# Mutating a minibinder against a bacterial PIN domain-containing protein

The target was a bacterial PIN domain-containing protein.

Target sequence: MAFYLLDTGILIHIVRASALAVEIENKYSLSKPPNISLTSIISKAEILSFSVQRNWGDKNNEKLKDILRHIPIVDINYDKIIQKYAEIAAYSIGKHPTIKLPPGESASNLKDNDIWIASTASVLNAKLLTLDKDFLSLDKVFVDVVYIPQIPNK

Starting binder: QMTEEEIEEEFRAEFDRRLAIYHALKADDDADDDEIDEVIYQLFLIYLQLRLVSDNDELIAEFKEAIEAL

Backbone model:
């Protein structure tokens, strides 16, 4: 049994039914019991903005609506997520009082939205499925990160 | 306004009710797999909501272990 938190990039691939989305489903069984896929309200906002920027037509927008109806969308307005945000934000700039960045690292490249997404995954004990390698700085520290490279090795 | 104890009692009641439905379906040789999957999904949603709203780590662990045993 696994909970997967899908970030924005993963959702975009699923809407487009890309080859990468098919590979991810085959490997992780995101839509099949006992696994549950979720997303953050932050990722909902980001993919809706992406839809506007790319002027998506009715087919893509209907697929997006269908996806968002069938997975839980987790809000950020929970004290546990807000407190986790404070911890991860401090960690990401090397200012967490007890959890240090790895040797040789001075700060992460995580943006504010990324910290909200990671905080949600951390509180839910969900695996964060992402195309963004910047999340790897949190792997096994705050979140189980499932990183998917966009260019497969051959 | 609900106290922490009242919130926990409500979560226990909802979880136990659905767990009883799960066991009844599993004992029924004619049960539909889709009905079993739906009850499992609802147990997961109760657990996720508990993680969002509760600091009772013992209760959270109890629900997690019950789901993993399914």
């Amino acid at each position: 049994m696994a909970f997967y938190l899908l970030d924005t990039g993963i959702l975009i691939h699923i809407v487009r039914a890309s080859a990468l989305a098919v590979e991810i489903e085959n490997k992780y069984s995101l839509s099949k019991p006992p696994n549950i896929s979720l997303t953050s309200i932050i990722s909902k906002a980001e993919i809706l903005s992406f839809s506007v920027q790319r002027n998506w037509g009715d087919k893509n927008n209907e697929k997006l609506k269908d996806i968002l109806r069938h997975i839980p969308i987790v809000d950020i307005n929970y004290d546990k997520i807000i407190q986790k945000y404070a911890e991860i934000a401090a960690y990401s700039i090397g200012k967490h009082p007890t959890i240090k960045l790895p040797p040789g690292e001075s700060a992460s490249n995580l943006k504010d939205n990324d910290i909200w997404i990671a905080s949600t995954a951390s509180v839910l004990n969900a695996k964060l499925l992402t195309l963004d390698k910047d999340f790897l700085s949190l792997d096994k520290v705050f979140v189980d990160v499932v990183y998917i490279p966009q260019i497969p090795n051959k | 306004q609900m106290t922490e104890e009242e919130i926990e009692e409500e979560f226990r009641a909802e979880f136990d009710r659905r767990l009883a439905i799960y066991h009844a379906l599993k004992a029924d040789d004619d049960a539909d797999d889709d009905e079993i999957d739906e009850v499992i999904y609802q147990l997961f949603l109760i657990y996720l909501q508990l993680r969002l709203v509760s600091d009772n780590d013992e209760l959270i662990a109890e629900f997690k272990e019950a789901i993993e045993a399914l």

Every structure here, and every gain, loss or tie in binding, was a computational estimate rather than a measurement.

## Trial 1: Y47->R

Y47->R sharply weakened predicted binding. In the starting design, the first incumbent, this tyrosine on binder helix 2 lay against F3 on a target strand. With arginine, the complex could not be modelled reliably. A flexible, charged side chain was probably a poor substitute for a ring beside that phenylalanine.

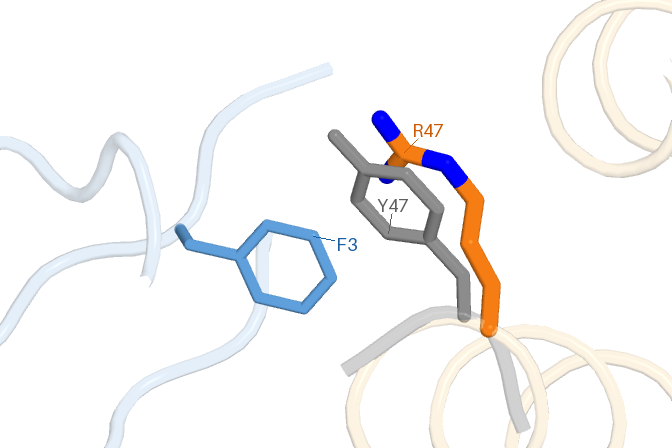
Y47->R near target F3, with the old side chain gray, the new one orange and target residues blue. Throughout, dashed lines are the polar contacts of just the one model drawn; some don't hold up in repeat predictions, and the text doesn't count them.

## Trial 2: E68->L

Once E68->L was made, the modelled interaction was undermined. The glutamate on binder helix 3 had only grazed target M1, and leucine found no consistent partner. Extra hydrophobicity bought no packing, though so small a contact change hardly explained the drop.

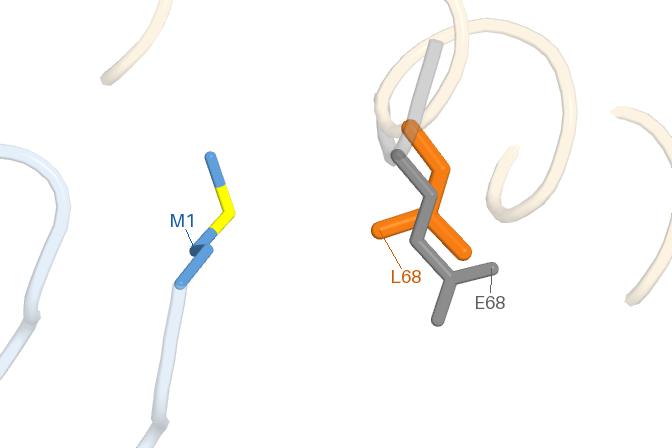
E68->L beside target M1.

## Trial 3: L52->V

When L52->V was introduced, expected binding fell steeply. The leucine on binder helix 2 had nestled among target V74, Y78, I81 and L124, a hydrophobic patch formed by loop and helix residues. Valine yielded no trustworthy complex, perhaps because its shorter, beta-branched side chain could not fill the same space.

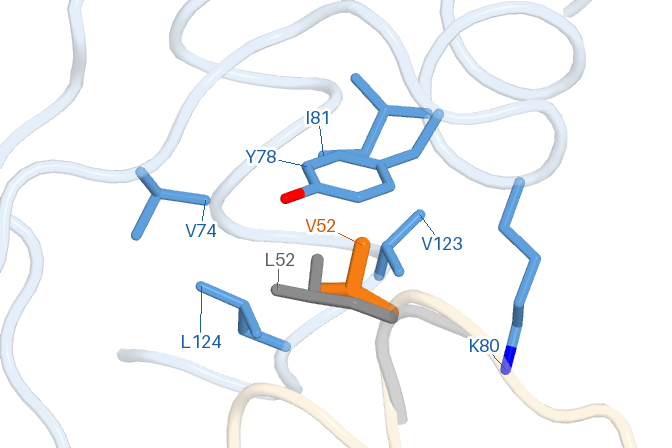
L52->V among target V74, Y78, I81 and L124.

## Trial 4: L52->M

The prediction placed L52->M far below the incumbent. Methionine kept the hydrophobic character and had ample reach, yet its binding arrangement was uncertain. Together with valine, this suggested that the patch depended on leucine's shape as well as its greasiness.

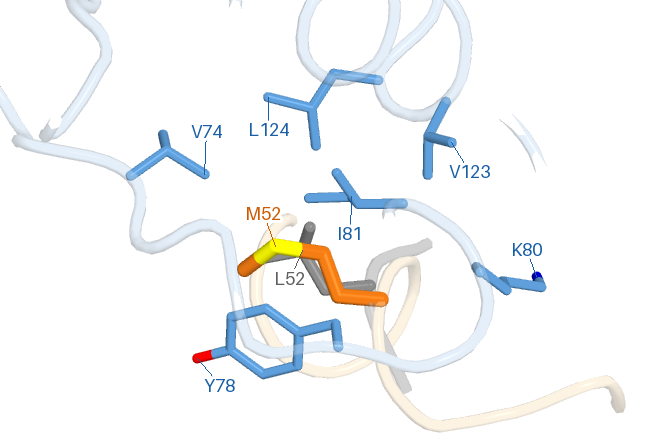
L52->M with target V74, Y78, I81 and L124.

## Trial 5: I67->V

The computed verdict on I67->V was beneficial. Isoleucine on binder helix 3 had rested against target M1, whereas valine, one carbon smaller, only brushed it. Trimming may have eased crowding, but the contacts alone did not explain the gain. This variant became the incumbent.

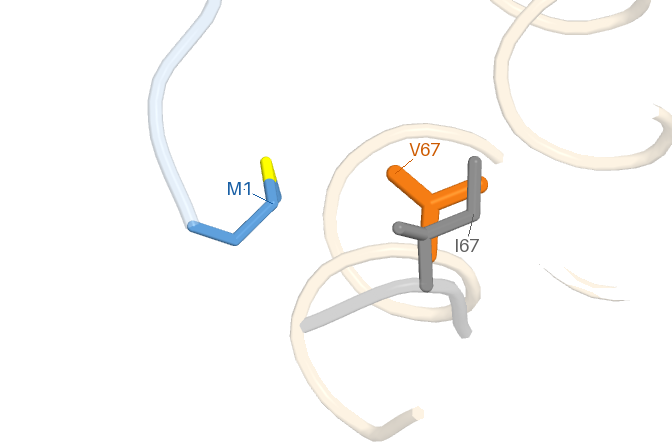
I67->V next to target M1.

## Trial 6: L52->Y

L52->Y appeared to compromise predicted binding severely. The binder adopted a different pose, with tyrosine against target P72, I73, V74 and Y78, hydrogen bonding to Y78 and the D75 backbone. Leucine's contacts with I81 and L124 were gone. The ring probably did not fit the original site, and the new hydrogen bonds did not compensate.

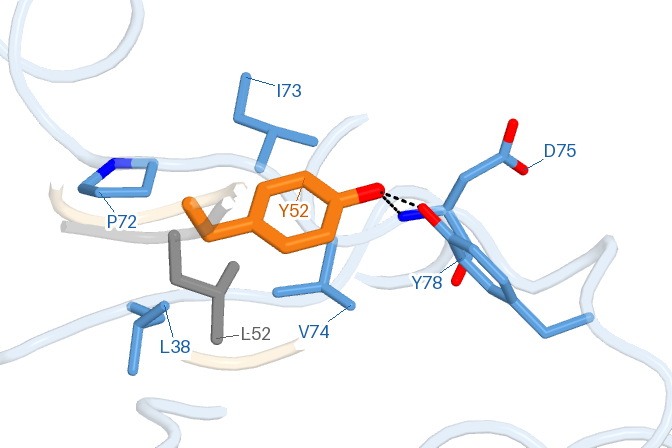
L52->Y near target P72, I73, V74, D75 and Y78, with the old binder superimposed on the new pose.

## Trial 7: R51->Q

The consequence of R51->Q was weaker predicted binding. Arginine on binder helix 2 had hydrogen bonded to the backbone of target V123 and L124. Glutamine kept the packing against L124 and the bond from its own backbone to target K80, but lost the bonds to V123 and L124. Contacts from binder D37 to target P33, F44 to F3 and E68 to M1 also disappeared. Arginine's length and hydrogen bond donors likely suited the carbonyls at the end of that target helix.

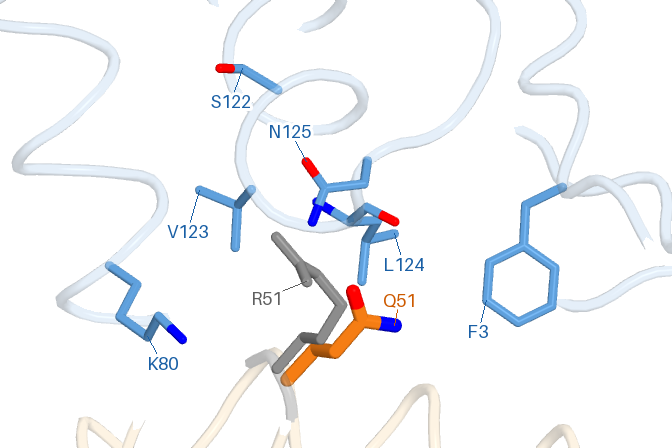
R51->Q with target K80, V123 and L124.

## Trial 8: L52->K

With L52->K in place, the modelled interaction was badly undermined, and no dependable pose emerged. Lysine lacked leucine's branched shape and would have brought a charge into the hydrophobic patch, where shedding its water was probably costly.

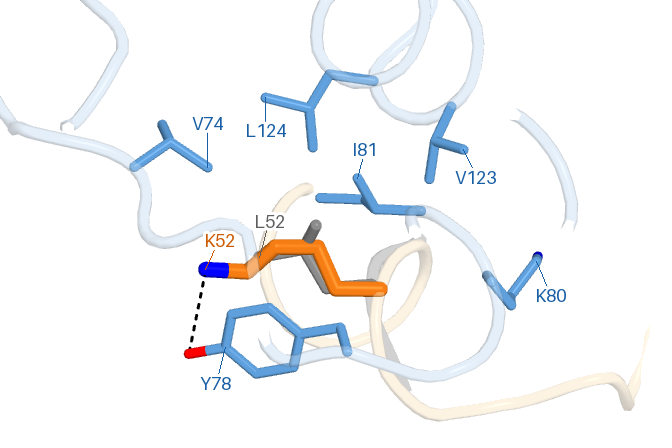
L52->K amid target V74, Y78, I81 and L124.

## Trial 9: D37->N

Introducing D37->N left expected binding about the same. Both aspartate and asparagine on binder helix 2 leaned on P33 in a target loop, suggesting that this contact did not need the negative charge. The incumbent kept D37.

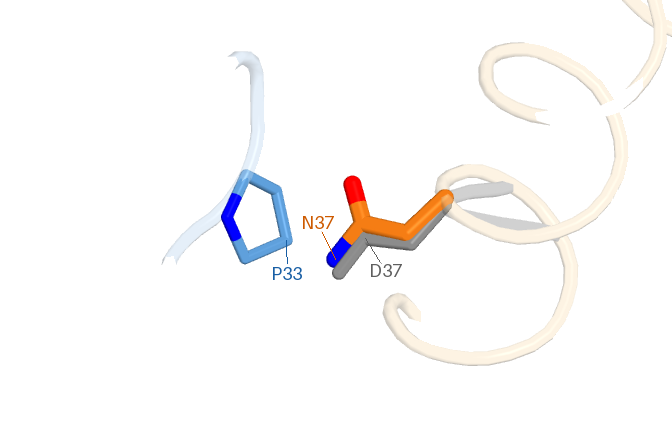
D37->N against target P33.

## Trial 10: L52->Q

L52->Q landed far below the incumbent in the predictions, again without a credible pose. Glutamine was uncharged and near leucine in size, but its polar amide was a poor match for nonpolar neighbors. Like the other replacements, it presumably could not reproduce leucine's fit.

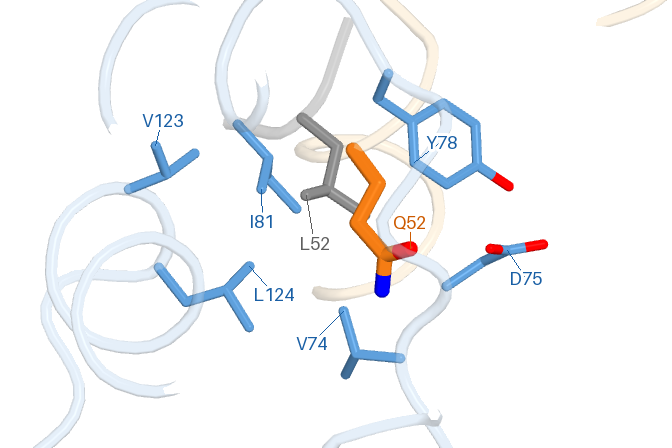
L52->Q near target V74, Y78, I81 and L124.

## Trial 11: V53->L

The computed verdict on V53->L was strongly detrimental. Both valine and leucine on binder helix 2 contacted target Y78, so the contacts did not account for the loss. One possibility was that the longer side chain disturbed how this end of the helix sat on the target.

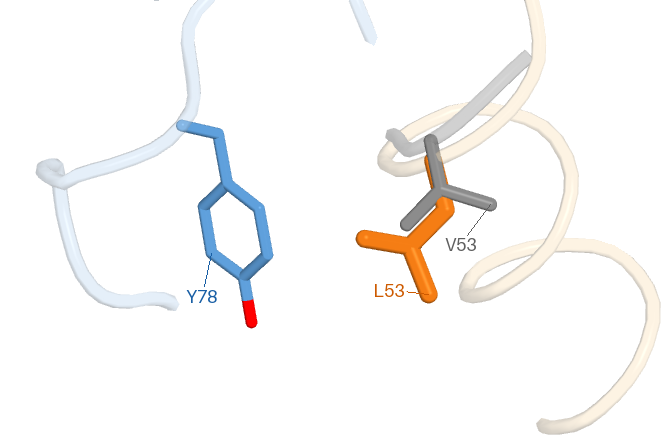
V53->L beside target Y78.

## Trial 12: F44->Q

In the model, F44->Q appeared to boost binding. Phenylalanine on binder helix 2 had covered target M1, F3, P34 and I36. Glutamine still met M1, F3 and I36, and traded packing against P34 for a hydrogen bond to its backbone. Binder V67 also settled against M1, while E68 lost that contact. The amide may have suited a spot where nonpolar side chains bordered an available backbone group. F44->Q joined I67->V in the incumbent.

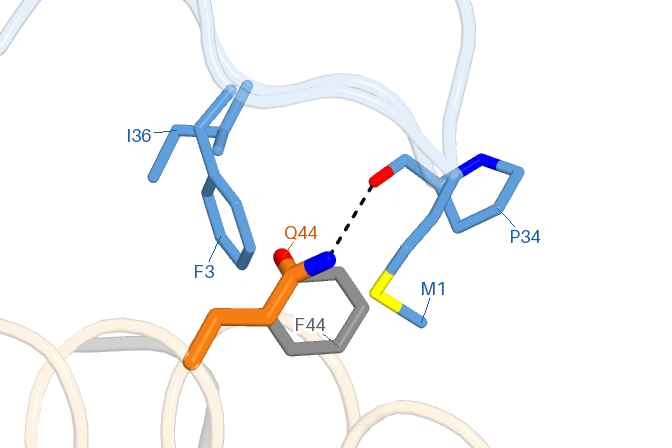
F44->Q among target M1, F3, P34 and I36.

## Trial 13: Q44->W

Q44->W preserved predicted binding. Tryptophan contacted target M1, F3 and I36 without the hydrogen bond to P34, and binder V67 lost its packing against M1. That bond was therefore apparently dispensable, and the earlier gain was unlikely to reflect simply removing a bulky ring. Tryptophan's broad surface may have made up the difference. Q44 stayed.

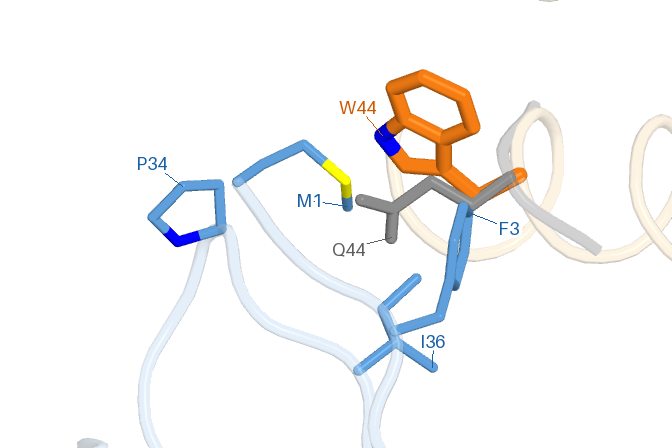
Q44->W with target M1, F3, P34 and I36.

## Trial 14: Q49->F

After Q49->F, the computed interaction was weaker. Glutamine on binder helix 2 had just skimmed target Y78, and phenylalanine made no lasting contact with the target. The ring may have added exposed hydrophobic surface for no return, though the contacts left the cause unclear.

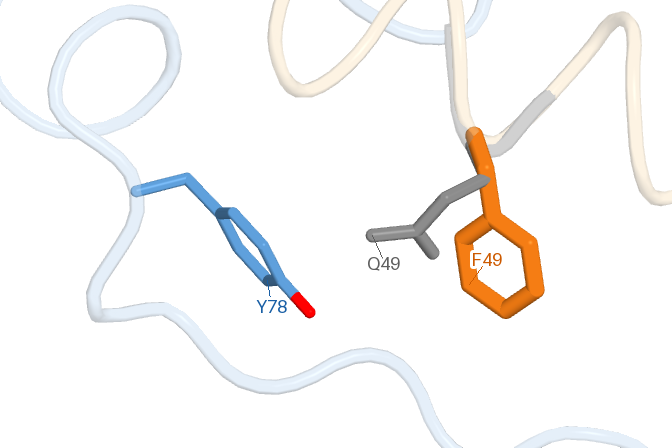
Q49->F near target Y78.

## Trial 15: D55->K

With D55->K introduced, expected binding held roughly steady. The aspartate, in the binder loop after helix 2, had only a marginal contact with target K80. Lysine had no persistent one, while binder E68 regained its contact with M1. Tolerance of the charge reversal argued against an important salt bridge. The incumbent kept D55.

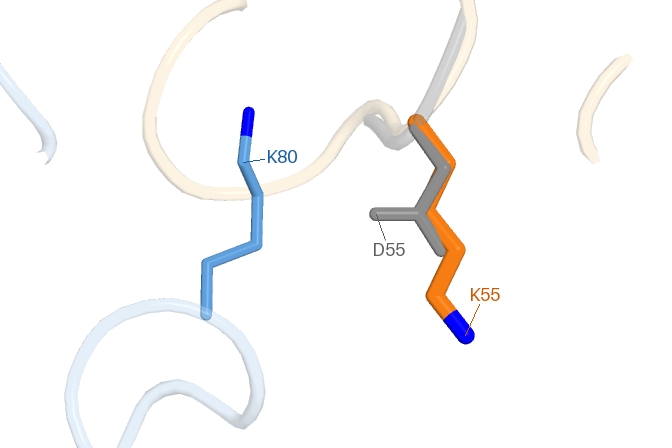
D55->K beside target K80.

## Trial 16: K64->L

The prediction put K64->L above the incumbent. Lysine on binder helix 3 had grazed target N125, whereas leucine lightly touched target M1. Such faint contacts did not explain the improvement, although leucine may have provided a better nonpolar neighbor for methionine or steadied the binder's fold. K64->L was carried forward.

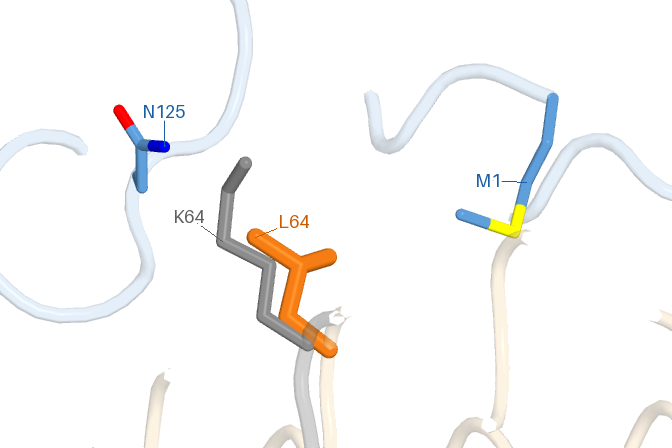
K64->L with target M1 and N125.

## Trial 17: L48->T

The computed verdict on L48->T was detrimental. Leucine on binder helix 2 had bridged target F3, L38 and L124. Threonine kept only L124, and a new contact between binder L45 and target P72 did not offset the loss. The shorter, more polar side chain probably left the strand residues F3 and L38 poorly covered. L48 was retained.

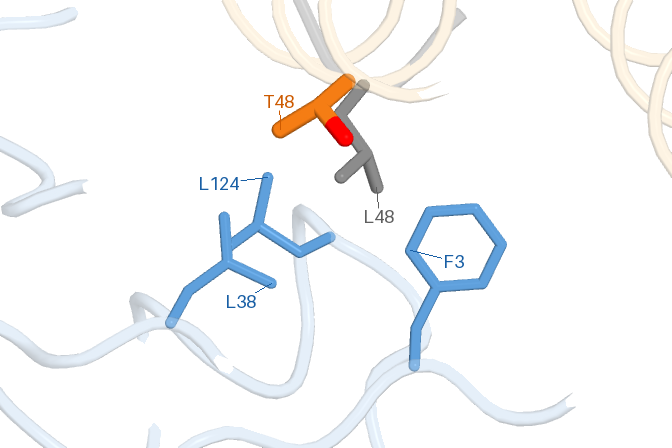
L48->T among target F3, L38 and L124.

## The resulting design and what this target wants

The best design combined I67->V, F44->Q and K64->L. It was predicted to bind far better than the starting design, with a confidently modelled interface.

Final binder: QMTEEEIEEEFRAEFDRRLAIYHALKADDDADDDEIDEVIYQLQLIYLQLRLVSDNDELIAEFLEAVEAL

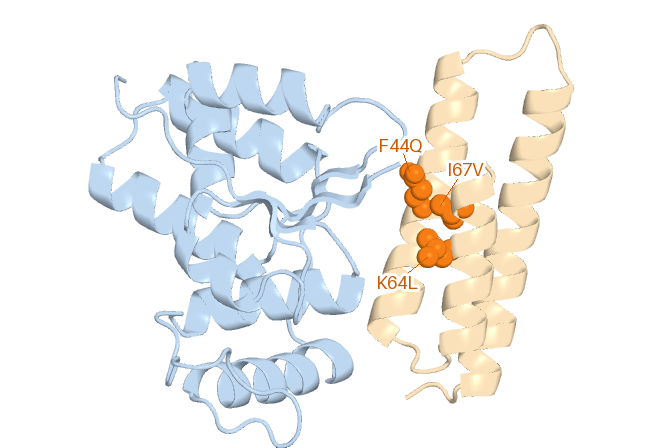
The final complex, with the target pale blue, the binder pale orange and side chains that differ from the start as orange spheres.

The predictions favored an interface carried by binder helix 2. Its strictest requirement was leucine at position 52, set among target V74, Y78, I81 and L124. Beside it, they favored compact V53 against target Y78, aromatic Y47 against target F3, and L48 spanning target F3, L38 and L124. Arginine at 51 supplied the reach to hydrogen bond with the target backbone at V123 and L124. Binder Y41 against target I36, and the backbone bond from binder S54 to target K80, also persisted, though neither position was mutated.

Near target M1, the predictions favored glutamine or tryptophan over phenylalanine at binder position 44, valine at 67 and leucine at 64. Positions 37 and 55 tolerated the charge changes tried.

The changes to avoid, according to these models, were replacing L52 even conservatively, enlarging V53, putting arginine at 47, and using shorter polar side chains at 48 or 51. Hydrophobic replacements at 49 and 68, which found no stable partner on the target, were also disfavored.